Biochemist: The target is ferredoxin from Halobacteria: MTTESVDGETAYRVSVDLNACDGVFACLVRDDRFVEADGGLVGFDPADAVAPIDRTTEEVTATFRDESIDEAQAAAAACPLDAITVEEREGDA

The starting nanobody, numbered sequentially along its chain, is: QVQLQESGGGLVQAGGSLRLSCAASGSVSYIDDAGWYRQAPGKQREFVAISHEDRIRYAGSVKGRFTISRDNAKNTVYLQMNSLEPEDTAVYYCNVDVNYQYYWGQGTQVTVSA

All structures and binding effects here are computed, and none has been checked by experiment.

The first step is D32P+Y102L in the binder. What happens?

Structural biologist: Binder D32 in CDR1 only grazes target R30, while Y102 in CDR3 rests against target V24 and P80. The pair is expected to reduce affinity, so the start remains the baseline. No reliable binding geometry emerges, and neither mutation can be singled out.

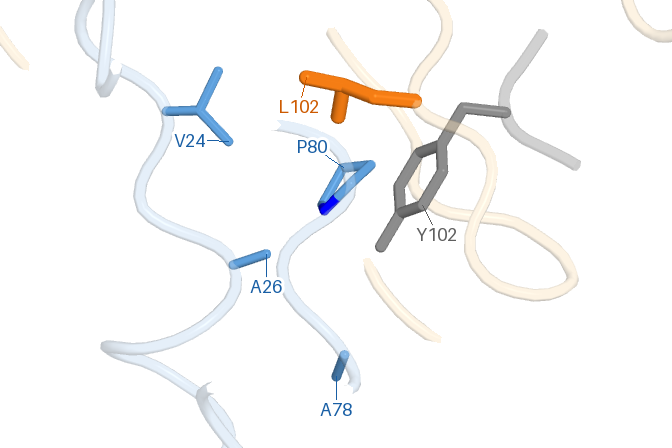
Y102L, with the old side chain gray, the new one orange, and target V24, A26, A78 and P80 blue. These views use one predicted model apiece and draw its polar contacts as dashes; only those that persist from model to model count as bonds in the text.

Biochemist: What about R57G+Y102H?

Structural biologist: R57 in CDR2 lies against target L28 and V29, hydrogen-bonds to the L28 backbone and forms a salt bridge with target D32. Y102 meets target V24 and P80. Predicted binding is about the same, and the baseline stays. The variant's placement is uncertain, so the tolerance for losing arginine is unexplained.

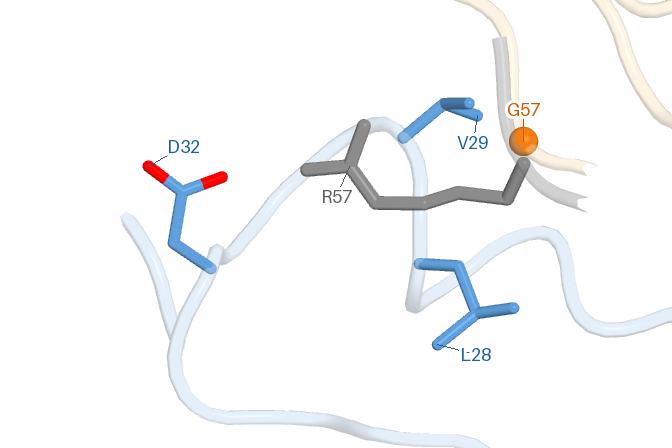
R57G beside target L28, V29 and D32.

Biochemist: And R57K alone?

Structural biologist: This replaces the same arginine at target L28, V29 and D32. The modelled interaction gets stronger, and R57K enters the baseline. Lysine keeps the packing and salt bridge without the backbone hydrogen bond. Its slimmer, flexible chain may fit more easily between nonpolar side chains and a carboxylate.

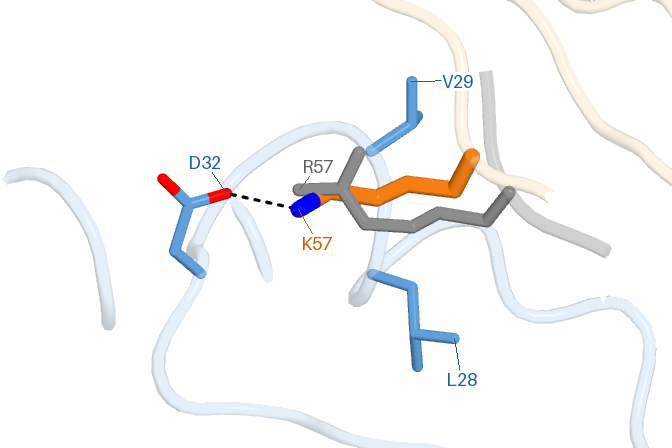
R57K with target L28, V29 and D32.

Biochemist: What does R55Q do?

Structural biologist: In this baseline, R55 in CDR2 touches target V29 and hydrogen-bonds to the backbone of target R30. Expected affinity hardly moves, so R55 stays. Glutamine keeps only the V29 contact, while binder K57 gains a hydrogen bond to the target's L28 backbone, which may compensate.

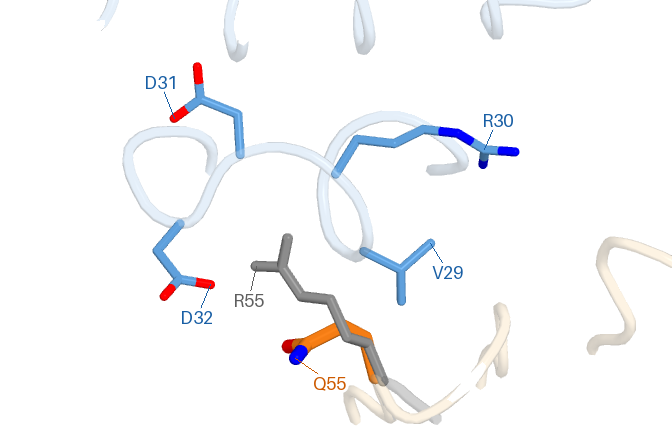
R55Q near target V29, R30, D31 and D32.

Biochemist: How about D33E+R55I?

Structural biologist: D33 in CDR1 forms a salt bridge with target R30, and R55 contacts target V29 and the R30 backbone. This variant is predicted to bind far more weakly and is dropped. With no dependable model of the complex, this step alone cannot separate the two mutations.

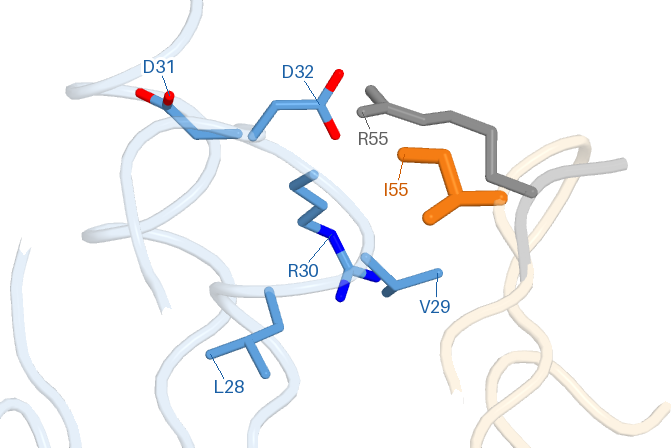
R55I laid onto the earlier design's pose, near target V29, R30 and D32.

Biochemist: What comes of N95R?

Structural biologist: N95 in CDR3 just brushes target V24. The modelled interaction is essentially unchanged, and the baseline holds. Arginine does settle against V24, so an added contact need not bring an advantage.

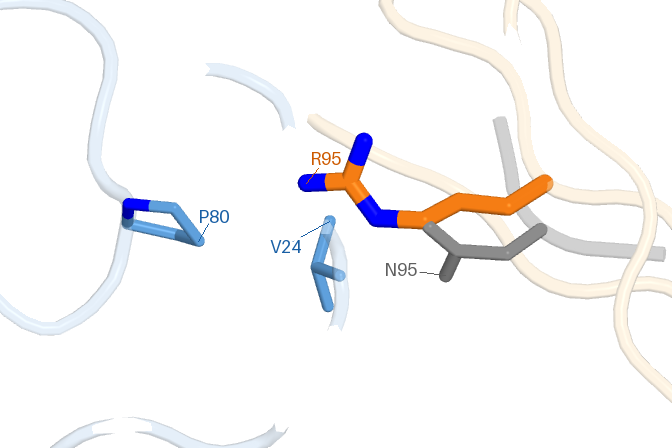
N95R with target V24 and P80.

Biochemist: And D33E by itself?

Structural biologist: Only the aspartate paired with target R30 changes. That is expected to reduce affinity sharply, so D33 stays. No trustworthy arrangement is found, but glutamate keeps the charge and adds a methylene, which suggests that reach and geometry matter here. This mutation could also account for the D33E+R55I result.

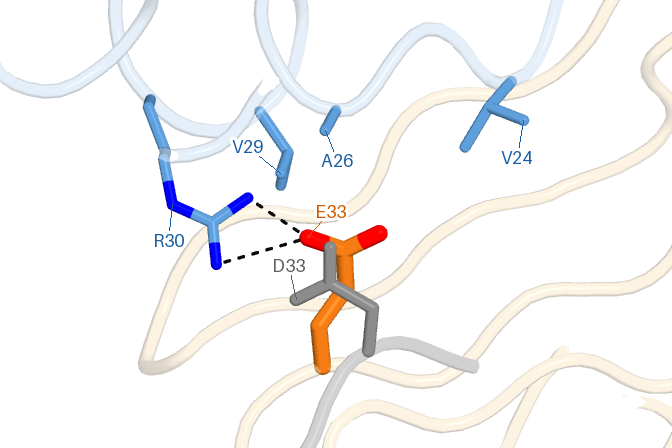
D33E among target V24, A26, V29 and R30.

Biochemist: How does K57S+Y102F fare?

Structural biologist: K57 lies along target L28 and V29 and pairs with target D32, while Y102 now leans on target P80. The modelled interaction gets much weaker, and neither mutation is kept. The new contacts are uncertain. Serine cannot form the salt bridge, but glycine was tolerated there in another pair, so that loss is an incomplete explanation.

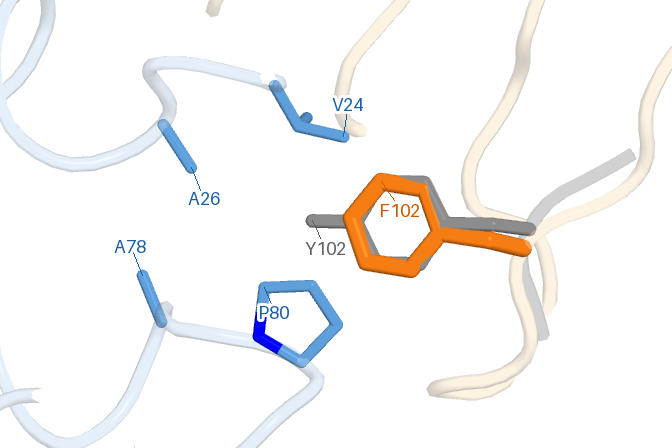
Y102F near target V24, A26, A78 and P80.

Biochemist: What about R55F?

Structural biologist: The arginine touches target V29 and the R30 backbone. With phenylalanine, the nanobody is predicted to bind more weakly, so R55 remains. The complex cannot be placed reliably. Since glutamine is tolerated, a rigid, nonpolar ring seems a likelier problem than the missing charge.

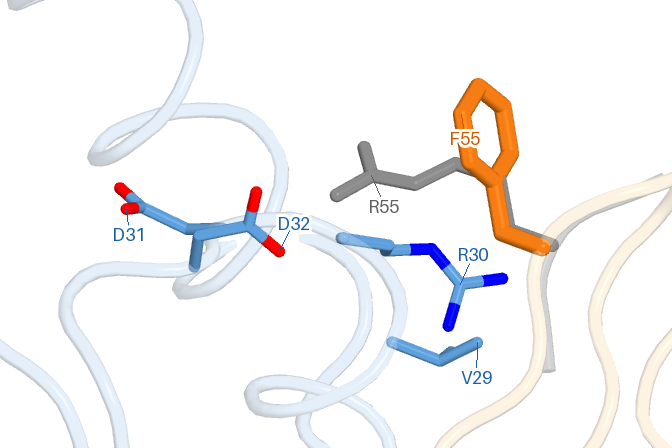
R55F beside target V29, R30, D31 and D32.

Biochemist: And D33N+Y102F?

Structural biologist: D33 pairs with target R30, and Y102 sits against target P80. Together the mutations are expected to reduce affinity, and the baseline stands. There is no clear geometry to inspect. Asparagine removes the charge facing R30, a plausible cost, but Y102F may contribute too.

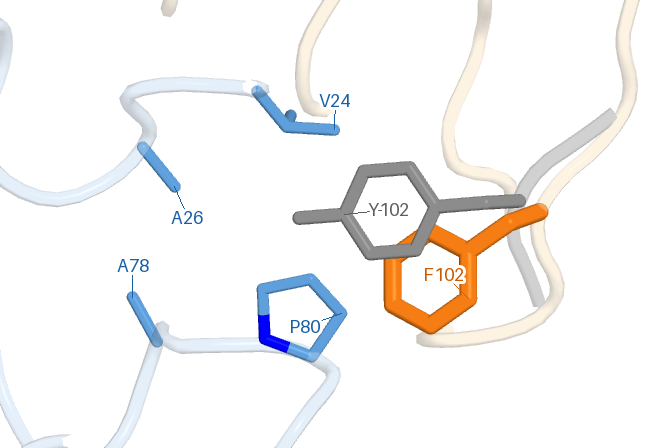
Y102F laid onto the earlier design's pose, with target V24, A26, A78 and P80.

Biochemist: What happens with D33E+R55N?

Structural biologist: Both original residues engage target R30, D33 at its side chain and R55 at its backbone, and R55 also meets target V29. The modelled interaction becomes far weaker, and the pair is discarded. No convincing complex emerges, but every variant carrying D33E has fared similarly, whatever occupies position 55.

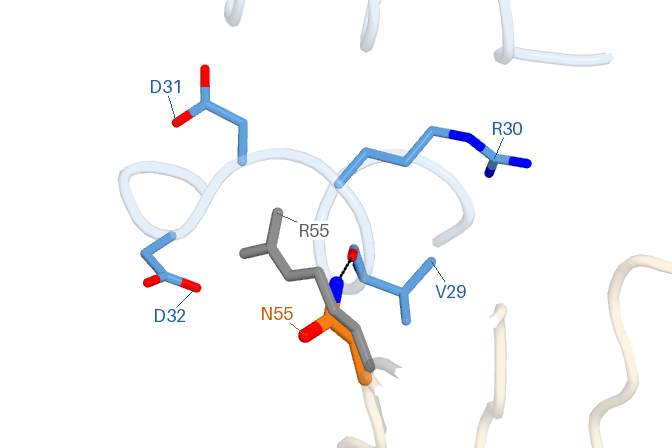
R55N with target V29, R30, D31 and D32.

Biochemist: What does A59T do?

Structural biologist: A59 in CDR2 scarcely reaches target E36. The variant is predicted to bind more tightly and becomes the baseline. Threonine hydrogen-bonds to E36, probably giving that carboxylate a partner that a methyl group cannot supply. Binder Y102 also gains a hydrogen bond to the backbone of target A78.

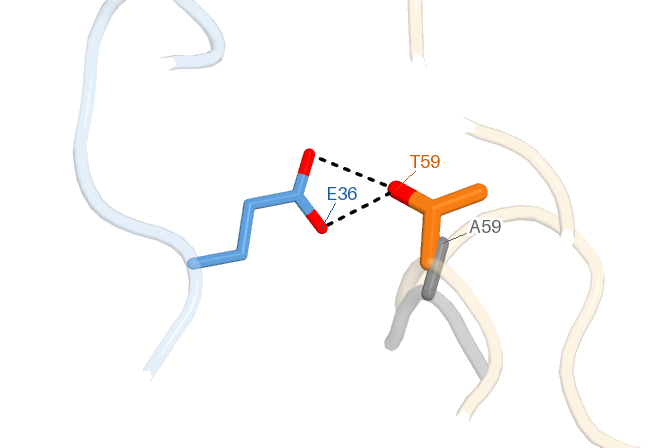
A59T beside target E36.

Biochemist: And Y102H on its own?

Structural biologist: Y102 has that bond to target A78 and its contact with target P80. Predicted affinity stays about level, so the mutation is not adopted. Histidine keeps a ring against P80 but loses the A78 bond, while binder D32 gains a salt bridge with target R30. These changes may offset each other.

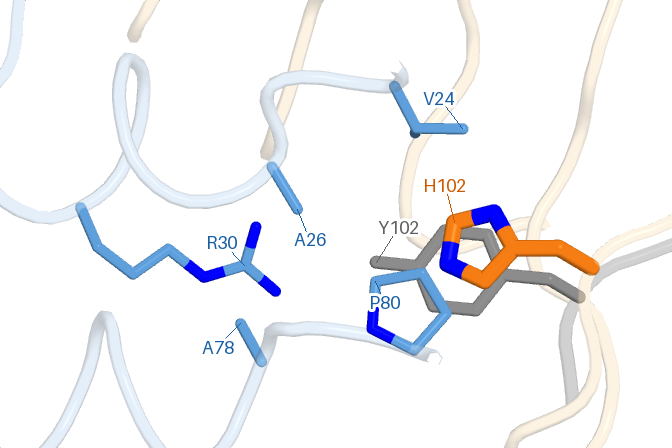
Y102H near target V24, R30, A78 and P80.

Biochemist: How about D97A+Y102H?

Structural biologist: D97 in CDR3 has no persistent target contact, and Y102 engages target A78 and P80. The combination is expected to enhance affinity, and both join the baseline. A97 makes no lasting contact either, H102 meets P80, and binder D32 again pairs with target R30. Comparison with the previous step points to D97A, at least alongside histidine. Removing a negative charge near an acidic target might help, but direct contacts do not explain it.

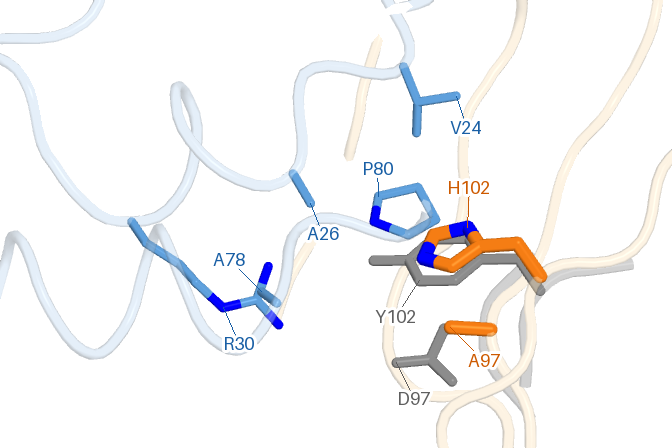
D97A+Y102H with target V24, R30, A78 and P80.

Biochemist: What about T59N?

Structural biologist: T59 hydrogen-bonds to target E36. The modelled interaction gets weaker, so threonine stays. Asparagine also bonds to E36, so the bond alone cannot explain the difference. Threonine's compact, branched shape may suit the site better.

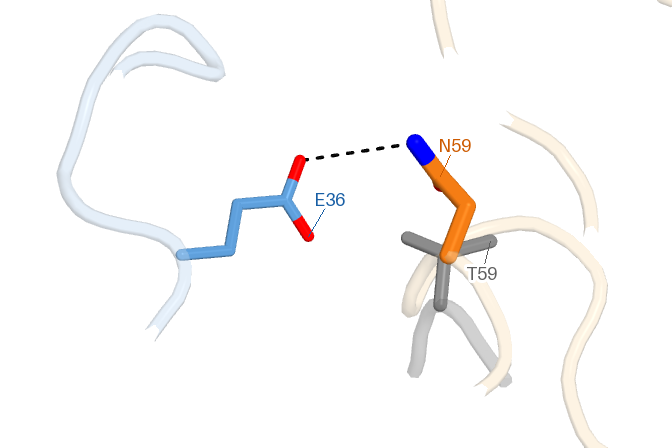
T59N next to target E36.

Biochemist: And N95D+Y100N?

Structural biologist: Both sit in CDR3, where N95 skims target V24 and Y100 has no stable contact. This variant is predicted to bind more tightly, and both mutations are carried forward. Neither new residue consistently touches the target, and binder R55 loses a salt bridge that it makes with target D32 in the preceding baseline. The contacts leave the gain unexplained, and neither mutation earns separate credit.

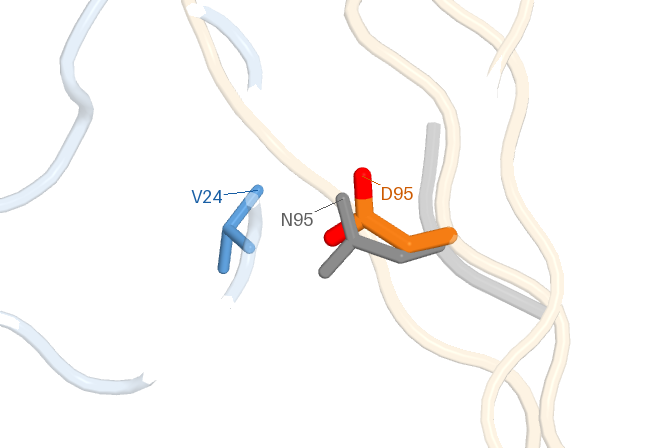
N95D near target V24.

Biochemist: What comes of E53Y+K57R?

Structural biologist: E53 in CDR2 has no regular target partner, while K57 contacts target L28, V29 and D32. The pair is expected to reduce affinity greatly and is rejected. Y53 finds no partner either. R57 keeps the packing and bonds to the L28 backbone, but the salt bridge with target D32 passes to binder R55. This fits the earlier preference for lysine, though E53Y may share the cost.

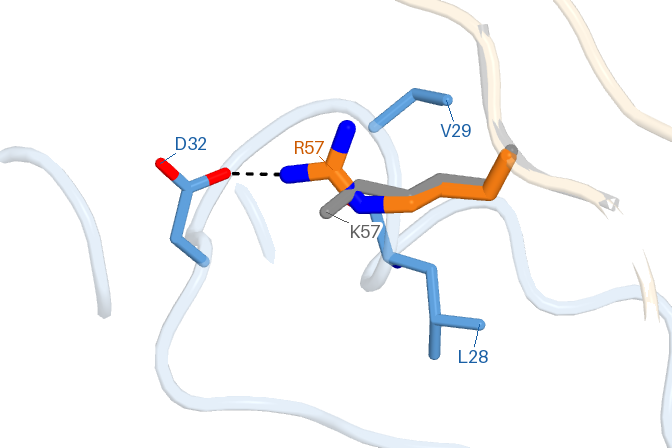
K57R with target L28, V29 and D32.

Biochemist: How does I50W+I56F fare?

Structural biologist: In CDR2, I50 presses against target V29, which I56 only grazes. The variant is predicted to bind much more weakly, leaving the baseline intact. Larger aromatic side chains could crowd the area around V29 or distort CDR2, but without a reliable structure or separate mutations, that is conjecture.

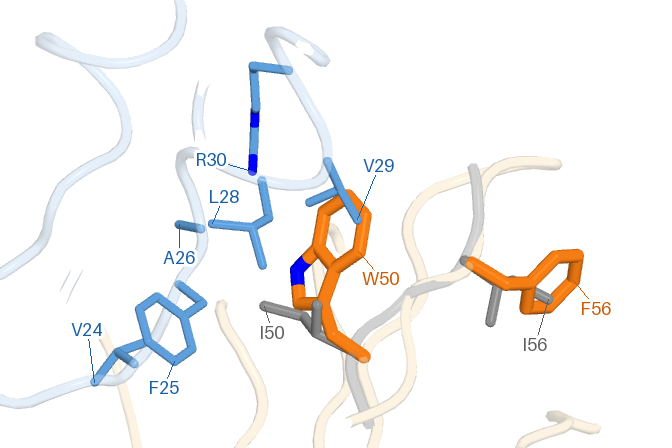
I50W+I56F laid onto the earlier design's pose, near target F25, L28, V29 and R30.

Biochemist: Which design is best overall?

Structural biologist: The one carrying R57K+A59T+N95D+D97A+Y100N+Y102H. It is predicted to bind far more tightly than the start, with moderate confidence in its modelled interface.

Its sequence is: QVQLQESGGGLVQAGGSLRLSCAASGSVSYIDDAGWYRQAPGKQREFVAISHEDRIKYTGSVKGRFTISRDNAKNTVYLQMNSLEPEDTAVYYCDVAVNNQHYWGQGTQVTVSA

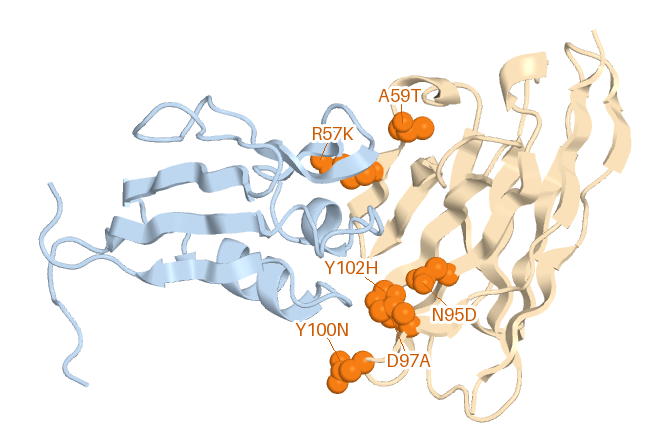
The whole final complex, with the target pale blue, the binder pale orange and side chains that differ from the start as orange spheres.

Biochemist: So what does this target want from a binder?

Structural biologist: The predictions favor covering its nonpolar V24, F25, L28 and V29 while pairing with the charges around them. From the binder's framework, Y37 and W104 cover target V24, F47 meets target F25, and R45 forms a salt bridge with target D22, though no step tests these positions. Binder I50, H52, R55 and K57 surround target V29.

Target R30 pairs with binder D32 and D33, and the short aspartate at 33 is the clearest preference. The models also favor lysine at binder position 57, reaching target D32, and threonine at 59, bonding to target E36. Position 55 accepts long, polar arginine or glutamine, and 102 accepts tyrosine or histidine against target P80. In CDR3, A97 alongside H102, and the D95 and N100 pair, are favored even though positions 95, 97 and 100 end up with no steady contact.

The predictions argue against glutamate at 33, phenylalanine at 55 and asparagine at 59, and against placing bulky aromatics at 50 and 56 together.